Side-chain changes in a nanobody designed against a Desulforamulus PA-phosphatase

The target is PA-phosphatase from Desulforamulus, shown here as a sequence that may be one domain of the protein: MSFDYHLFVQINSLAGHVHLLDVFMLAFTRWGFLLYGLALAALWFQRTRPEQRGLRRKGVLKVCFSAAIALGLNQLIGLLYFRPRPFATHEVTLLLDRSPDPSFPSDHATGASSVNASIMRVHKGWGILLTPLSLIIIFSRVYCGTHYPLDVVGGVATGLLGSHLANKLWPYMDGTADKVIALVEGFTRRSAGV

The starting binder is a nanobody, numbered sequentially along its chain: QVQLVESGGGSVQAGGSLRLSCAASGYTFSIAGIAWFRQAPGKGDERVAVILRLTGETNYADSVKGRFTISQDNAKNTVYLQMNSLKPEDTALYYCASYGLFGRMYGLNNWGQGTQVTVSS

Predicted starting complex, target first:
């Protein structure tokens, strides 16, 4: 028996015993990213100095770019490598629907780590505040029976790598970011004028 | 969307062989891999075999290694599972599933309905 499976069992064995804990883990695994969305919306719509507003909106786009790069890395890995999910090899407590895709890396772990790391670069205080949210989302994947601990560790790795690559690639995206911001600002002015 | 239809199931005596087919239709260019799963009566799911469409690489569960072979015919968008030296414990509902390059999004991760395989002693 591998250490990865043993640690999975220790965490997954908690599932199905305390209803409130199950509901808590399900809520965060399904809806936890809503809090990141709200944080990004708050940064985008914050009414402060115009020069800071422009920097924040580019920061929000950079967070989105980070997530796209990081999740793209997972897609490339899935083209080359297939690890079966825990339910497909073991008897587990599975709180979510079955999925036929590879277990490794965990997309939730990748998304949470890439977004949080990139928010940390844009607004350190919010990044620190939201770190427990990432940890809960990541843990919930193992708790709910959808991933092994190594899958979420791998997801954090691709998430952090994607955040780093997005940061390195950002200068090539700056002009595109300007166009996106201009487009969104044009749309919101038209909607507000209604 | 990808649709998957299994065929080739049936009853066979221990030691026999069967060949299952999984025919894919719809946006098949987006499929990154196709896997065979099985569910025995009273048991959970087991991923039996997988083929990665891009490389043709295959992976098998230890329980079927050396007895089962997964292959693909990309011209027909069909994946086959050749099951040799069948044992009574191979009795299960066999179903295929696909996942895609963007398949964690709607319509690219799909489950087939399954085909029954029964192996008698």
């Amino acid at each position: 028996m591998s250490f990865d499976y043993h640690l999975f069992v220790q965490i997954n064995s908690l599932a199905g015993h305390v209803h409130l804990l199950d509901v808590f883990m399900l809520a965060f695994t399904r809806w936890g990213f809503l809090l990141y969305g709200l944080a990004l919306a708050a940064l985008w719509f914050q009414r402060t100095r115009p020069e800071q507003r422009g920097l924040r909106r580019k920061g929000v786009l950079k967070v989105c770019f980070s997530a796209a790069i990081a999740l793209g890395l997972n897609q490339l890995i899935g083209l080359l490598y297939f690890r079966p999910r825990p339910f497909a090899t073991h008897e587990v407590t599975l709180l979510l629907d079955r999925s036929p895709d590879p277990s490794f890396p965990s997309d939730h772990a990748t998304g949470a780590s890439s977004v949080n790391a990139s928010i940390m670069r844009v607004h350190k205080g919010w990044g620190i505040l939201l770190t427990p949210l990432s940890l809960i989302i990541i843990f919930s994947r193992v708790y709910c029976g959808t991933h092994y601990p190594l899958d979420v560790v791998g997801g954090v790795a691709t998430g952090l790598l994607g955040s780093h690559l997005a940061n390195k690639l950002w200068p090539y995206m700056d002009g595109t970011a300007d166009k996106v911001i201009a487009l969104v600002e044009g749309f919101t002015r038209r909607s507000a004028g209604v | 969307q990808v649709q998957l239809v299994e065929s080739g199931g049936g009853s066979v005596q221990a030691g026999g062989s069967l060949r299952l087919s999984c025919a894919a239709s719809g946006y098949t260019f987006s499929i990154a891999g196709i896997a065979w799963f099985r569910q025995a009566p009273g048991k959970g799911d087991e991923r039996v075999a997988v083929i990665l469409r891009l490389t043709g690489e295959t992976n098998y569960a230890d329980s079927v290694k050396g007895r089962f072979t997964i292959s693909q015919d990309n011209a027909k968008n069909t994946v086959y599972l050749q099951m040799n030296s069948l044992k009574p414990e191979d009795t299960a509902l066999y179903y295929c599933a696909s996942y895609g390059l963007f398949g964690r999004m709607y319509g690219l991760n799909n489950w087939g309905q399954g085909t029954q395989v029964t192996v008698s002693s």

All structures and outcomes are computed rather than measured, with each effect drawn from a comparison of predicted interfaces.

Introducing Tyr99Trp + Phe102Ser into CDR3 of the starting binder raises its predicted affinity for the target. The binder's Tyr99 donates a hydrogen bond to the backbone of target Gly78 and lies against target Phe82, Asp101 and Pro102. Tryptophan gives up that bond but keeps the other contacts and also reaches target Pro100. Its larger ring plausibly suits this loop, since proline offers a good stacking surface for aromatic groups. Binder position 102 only grazes target Gln75 as either phenylalanine or serine. The gain cannot be assigned to one change, and both are carried forward in what becomes the current lead.

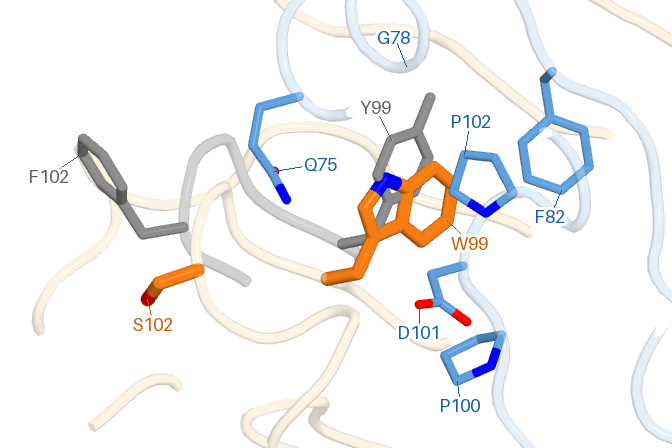
Tyr99Trp + Phe102Ser near target Gln75, Gly78, Phe82 and Pro100 to Pro102, with old side chains in gray, new ones in orange and target residues in blue. The close-ups each come from a single predicted structure, whose polar contacts are dashed; the description keeps to bonds found in a majority of the models.

The Leu52Ala + Asn59Arg variant, altered in CDR2, looks like neither a better nor a worse binder than the current lead in the prediction. The binder's Leu52 rests on target Leu80 and Tyr81, whereas the smaller alanine meets target Phe82. Arg59 also lies against Phe82, which the asparagine hardly reaches. Elsewhere in the binder, Glu57 gains contact with Phe82 and framework Arg47 bonds to its backbone, while Trp99 loses touch with it. Contacts appear to be redistributed around one aromatic ring without net benefit, and neither change is kept.

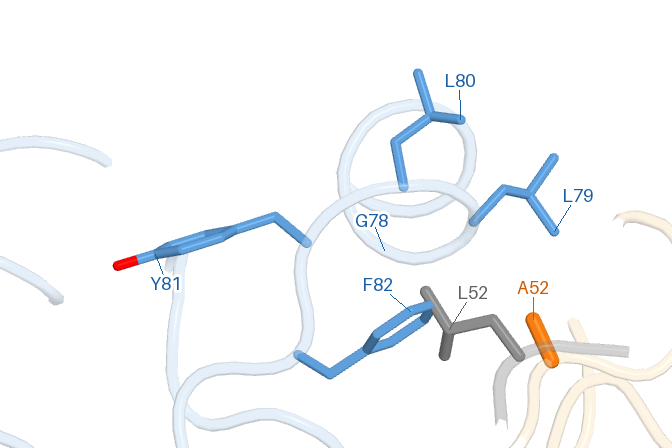
Leu52Ala beside target Gly78 to Phe82.

Ser102Phe + Asn109His, both in CDR3, is predicted to render the binder more potent at binding the target. The restored phenylalanine remains at the margin of target Gln75, as the serine was. The binder's Asn109 hydrogen-bonds to target Ser99 and touches target Pro100. Histidine trades that bond for close contact with both residues, and the binder's framework Tyr95 settles against target Arg98. A flat imidazole ring may cover this loop better than a small amide, although the variant does not separate the two changes. Both enter the current lead.

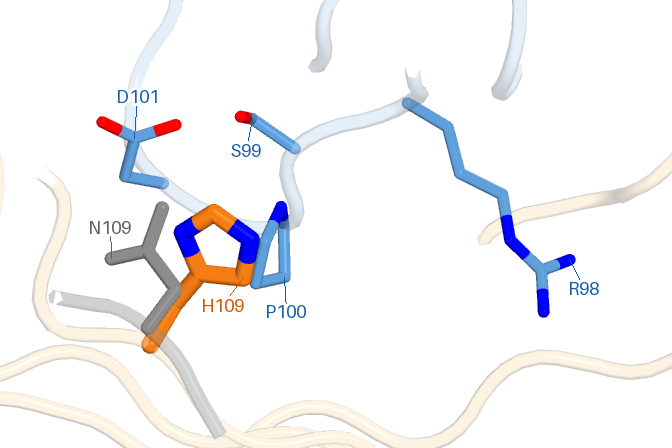
Asn109His beside target Arg98, Ser99, Pro100 and Asp101.

The Asn59Leu + Phe102Tyr pair, spanning CDR2 and CDR3, severely compromises predicted affinity for the target. Leucine gives binder position 59 a contact with target Phe82 where asparagine has no stable partner, and tyrosine at 102 still only brushes target Gln75. The visible losses lie in the binder's framework, where Phe37 and Asp45 both part from target Phe87. This suggests a shift in how the nanobody sits, but the local contacts explain neither the size of the drop nor which change causes it. Both are discarded.

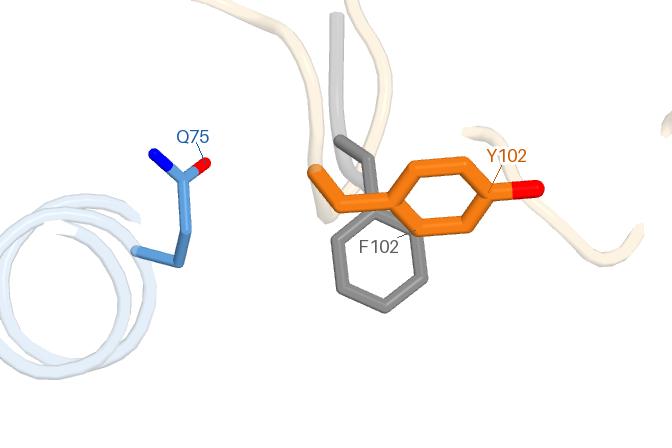
Phe102Tyr near target Gln75.

Introducing Met105His into CDR3 leaves the binder's predicted affinity about where it was. In the current lead, the methionine lies on target Leu71, a nonpolar pairing that the more polar histidine does not replace with any lasting contact. The binder's neighboring Arg104 also loses its contact with target Pro102 and its hydrogen bonds to the backbones of target Asn74 and Phe104. That these losses cost so little suggests that this part of CDR3 bears little of the load. Methionine is retained.

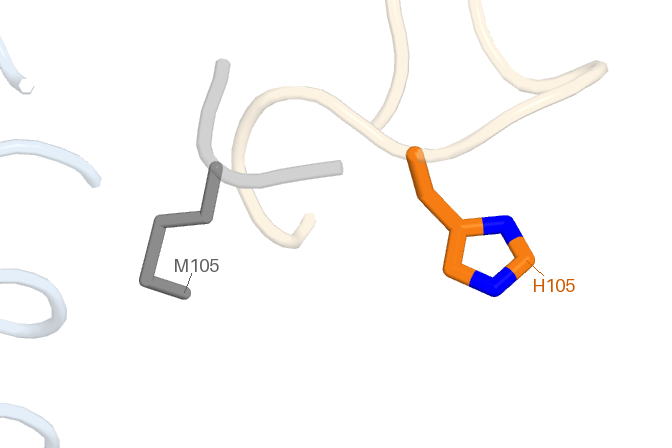
Met105His, with the old binder laid onto the new pose and no target residue close enough to be drawn.

The Leu52Asn variant, a single change in CDR2, is predicted to be a better binder than the current lead. In place of leucine's contacts with target Leu80 and Tyr81, asparagine hydrogen-bonds to the backbone of target Gly78 and nestles against target Leu79 and Phe82. The binder's Thr55 now touches Leu79 and bonds to its backbone, and Arg47 bonds to the backbone of Phe82, while Trp99 moves off that residue. Carbonyl groups near the end of a helix often lack partners, and a short amide is well suited to supply one. The alanine-containing variant also reached Phe82 and gained the Arg47 bond without improving, so the polar contacts at Gly78 and Leu79 are a likelier source of the gain than simple removal of bulk. Asn52 is carried forward.

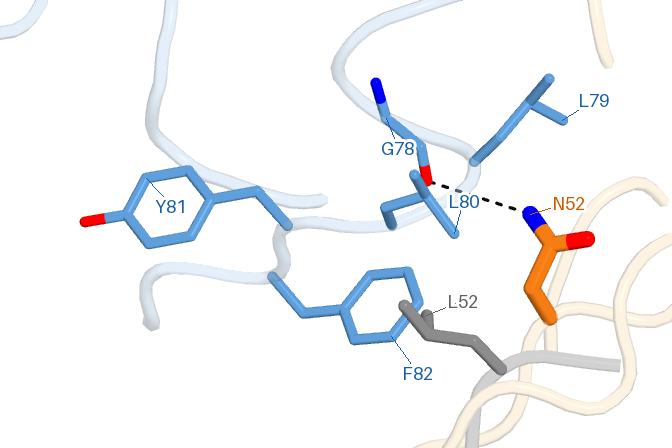
Leu52Asn beside target Gly78, Leu79, Leu80, Tyr81 and Phe82.

Ala97Arg, at the base of CDR3, renders the binder far less potent at binding the target in the prediction. The binder's alanine sits directly against target Pro100, which is also flanked by binder Phe37, Trp99, His109 and Trp111. With arginine, no reliable bound arrangement emerges, so new contacts cannot be described. A long, charged side chain probably cannot fit a crowded, largely nonpolar site that a methyl group already fills. The current lead keeps alanine.

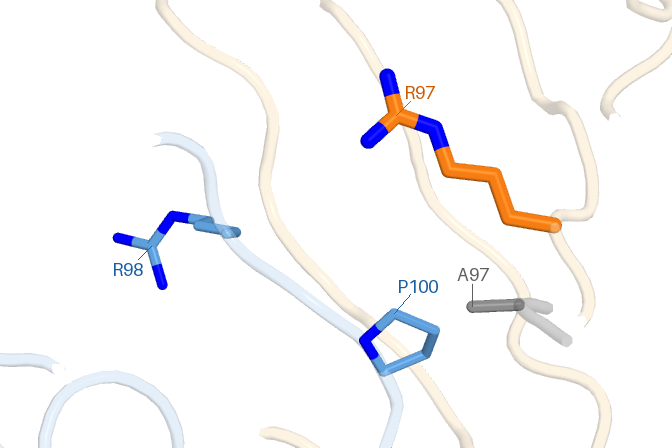
Ala97Arg near target Arg98 and Pro100.

The Met105Phe change in CDR3 is expected to spare affinity for the target without adding to it. Now that the binder carries Asn52, its Met105 lies against target Phe33, Asp107 and His108, and phenylalanine meets the same residues. The site evidently has room for a ring, but an aromatic group seems to offer nothing beyond the flexible methionine. Together with the earlier histidine, this marks a permissive position, and the change is not adopted.

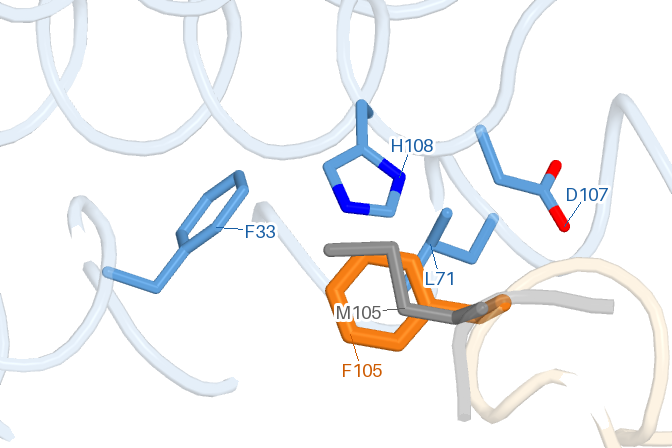
Met105Phe among target Phe33, Leu71, Asp107 and His108.

Introducing Glu57Leu + Thr58Trp into CDR2 keeps the binder's predicted affinity roughly level. Leucine covers target Leu80 and Phe82 just as the glutamate does, and binder position 58 stays at the fringe of Phe82 despite the much larger ring. The binder's Asn52 and Arg104 lose their hydrogen bonds to the backbones of target Gly78 and Asn74, respectively. A better nonpolar match may offset those losses, or the Gly78 bond may be only part of what Asn52 provides. The current lead is unchanged.

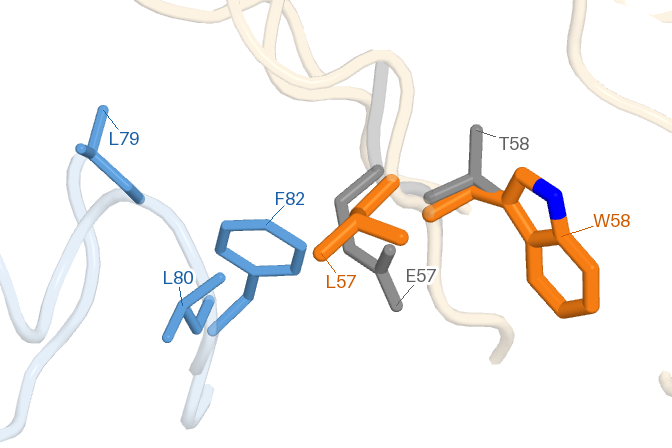
Glu57Leu + Thr58Trp near target Leu79, Leu80 and Phe82.

The Arg104Val variant, altered in CDR3, is modelled as binding about as well as the current lead. The binder's arginine forms salt bridges with target Asp101 and Asp107 and a hydrogen bond to the backbone of target Asn74. Valine can make none of these and simply touches target Ser99 and Asp101, while binder His109 loses contact with Ser99. The charge pairs may contribute little because their attraction is largely cancelled by the cost of stripping water from the charged groups. Arginine stays.

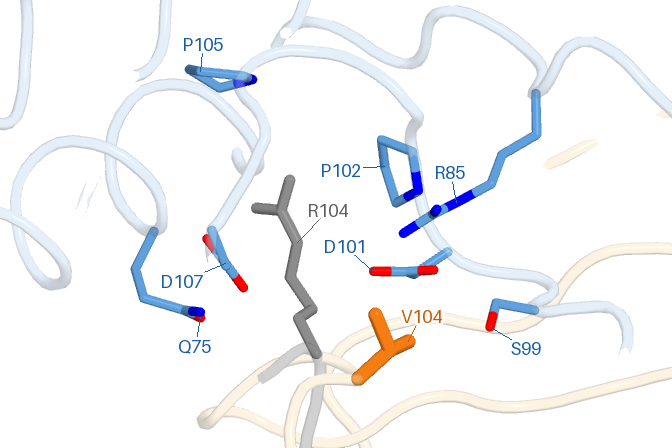
Arg104Val near target Ser99, Asp101, Pro102, Pro105 and Asp107.

Arg104Lys is predicted to render the binder neither more nor less potent at binding the target. Lysine preserves the positive charge and lies along target Asp101 and Asp107, but it forms no salt bridge with them, and it bonds to the backbone of target Pro105 instead of Asn74. Since arginine, lysine and valine fare alike, neither the charge nor the exact bonding pattern appears decisive here. The change is set aside.

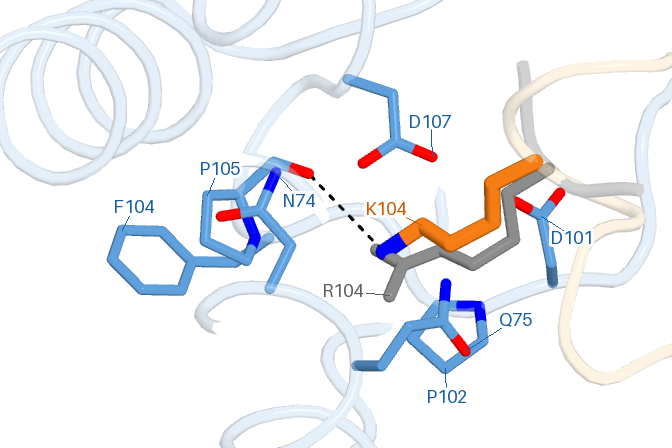
Arg104Lys near target Asn74, Asp101, Pro105 and Asp107.

The Glu57Val + His109Asp pair, in CDR2 and CDR3, leaves computed affinity for the target essentially intact. Valine maintains the contacts of binder position 57 with target Leu80 and Phe82. In the current lead, His109 bonds to the backbone of target Arg98 and rests on target Ser99 and Pro100, whereas aspartate retains only the Pro100 contact. Unless valine compensates, the histidine ring is not essential, which is a further reason for caution in crediting it with the earlier gain. Neither change is taken up.

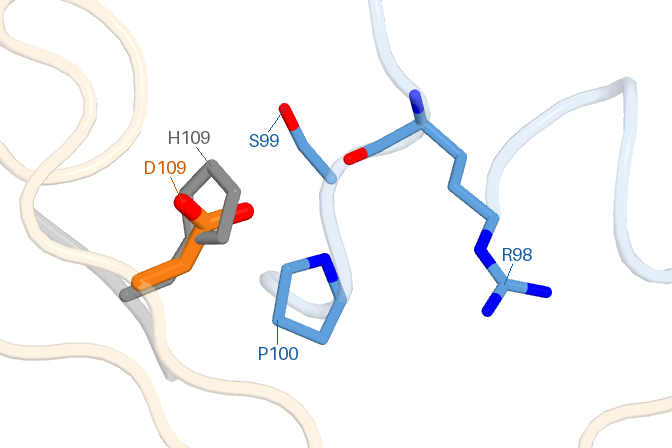
His109Asp beside target Arg98, Ser99 and Pro100.

Introducing Glu57Met + Arg104Val into CDR2 and CDR3 has no clear effect on the binder's predicted affinity. Methionine occupies the same patch on target Leu80 and Phe82, which seems to accept glutamate and aliphatic side chains alike. Valine again forfeits the arginine's polar bonds, this time only skimming target Asp107. The binder's Phe102 closes on target Gln75, while its Met105 leaves target Phe33 and its His109 leaves target Ser99. CDR3 appears able to adjust at little cost, and the current lead stands.

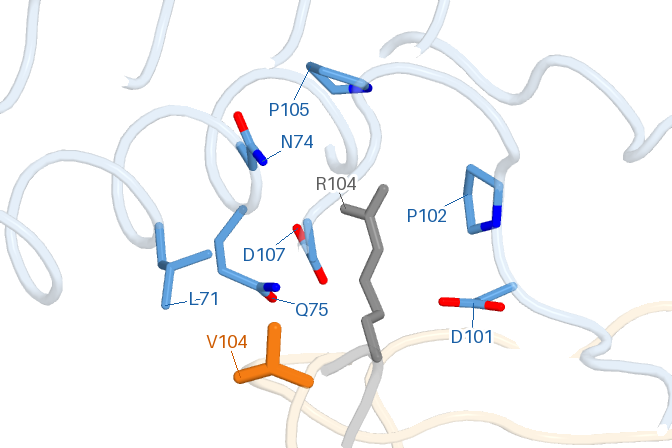
Arg104Val near target Asn74, Gln75, Asp101 and Asp107.

The Leu54Ala + Leu101Phe variant, with changes in CDR2 and CDR3, looks on a par with the current lead in predicted binding. The binder's Leu54 is only just in reach of target Leu79, and alanine has no persistent partner. The binder's Leu101 hydrogen-bonds through its backbone to target Gln75, whereas phenylalanine makes only a glancing contact there. Both side chains seem peripheral, so trimming one and enlarging the other achieves little. Both leucines remain.

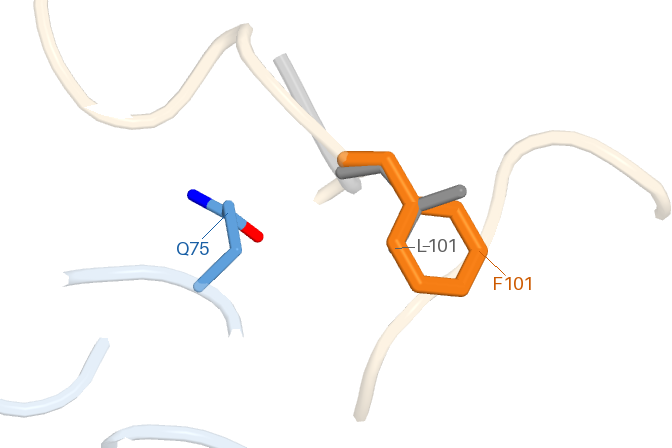
Leu101Phe near target Gln75.

Asn59Tyr + Trp99Arg, in CDR2 and CDR3, is predicted to render the binder much less potent at binding the target. The binder's Asn59 scarcely meets target Phe82, while its Trp99 spreads across target Pro100, Asp101 and Pro102. The variant yields no dependable pose. Losing the aromatic surface over the prolines is a plausible cause, even though arginine could in principle pair with Asp101. However, position 59 was also altered in an earlier large drop, so the tyrosine may contribute. Both changes are dropped.

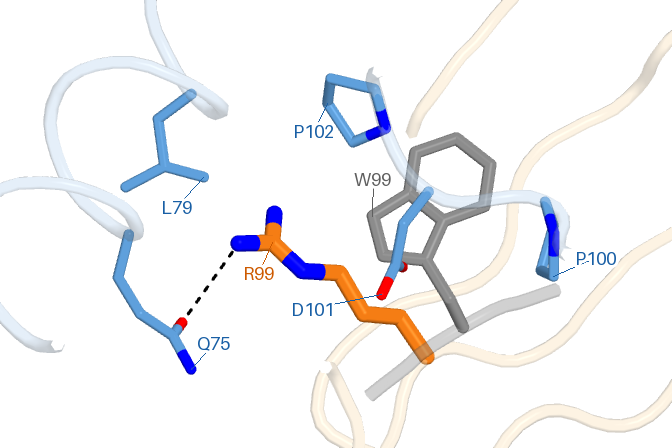
Trp99Arg near target Gln75, Leu79, Pro100, Asp101 and Pro102.

The best design overall carries Leu52Asn + Tyr99Trp + Asn109His, with position 102 back at its original phenylalanine. It is predicted to bind far better than the starting nanobody, through a confidently modelled interface.

Its sequence is: QVQLVESGGGSVQAGGSLRLSCAASGYTFSIAGIAWFRQAPGKGDERVAVINRLTGETNYADSVKGRFTISQDNAKNTVYLQMNSLKPEDTALYYCASWGLFGRMYGLHNWGQGTQVTVSS

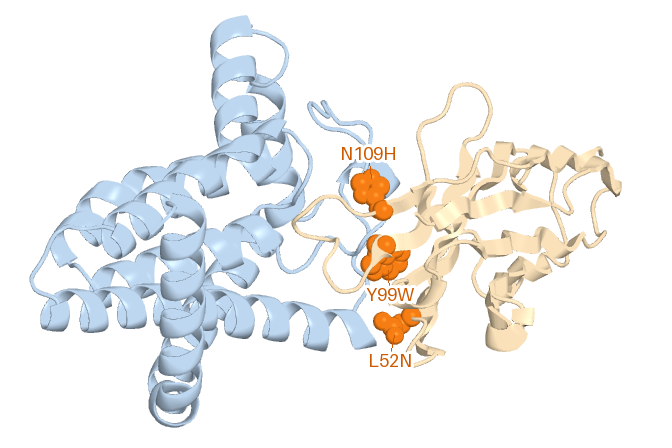
The whole final complex, with the target in pale blue, the binder in pale orange and the side chains that differ from the start as orange spheres.

The predictions favor a binder that encloses the target's Arg98 to Pro102 loop, with a small side chain at binder position 97, a large aromatic one at 99 and, less strictly, histidine at 109. At the target's Gly78 to Phe82 segment, they favor a short polar side chain at binder position 52 that can bond to the backbone, supported by Thr55. The binder's framework supplies much of the remaining interface: Phe37 and Trp111 lie on target Phe87 and Pro100, Asp45 and Tyr95 pair with target Arg98, and Arg47 engages target Phe82, Pro84 and Ala88. These framework residues were never varied, so their importance is inferred from their contacts.

Binder positions 54, 57, 58, 101, 104 and 105 tolerate the replacements tried without predicted gain, even when salt bridges are lost. The predictions argue against arginine at binder position 97 and, less directly because the changes came in pairs, against arginine at 99, leucine or tyrosine at 59 and tyrosine at 102.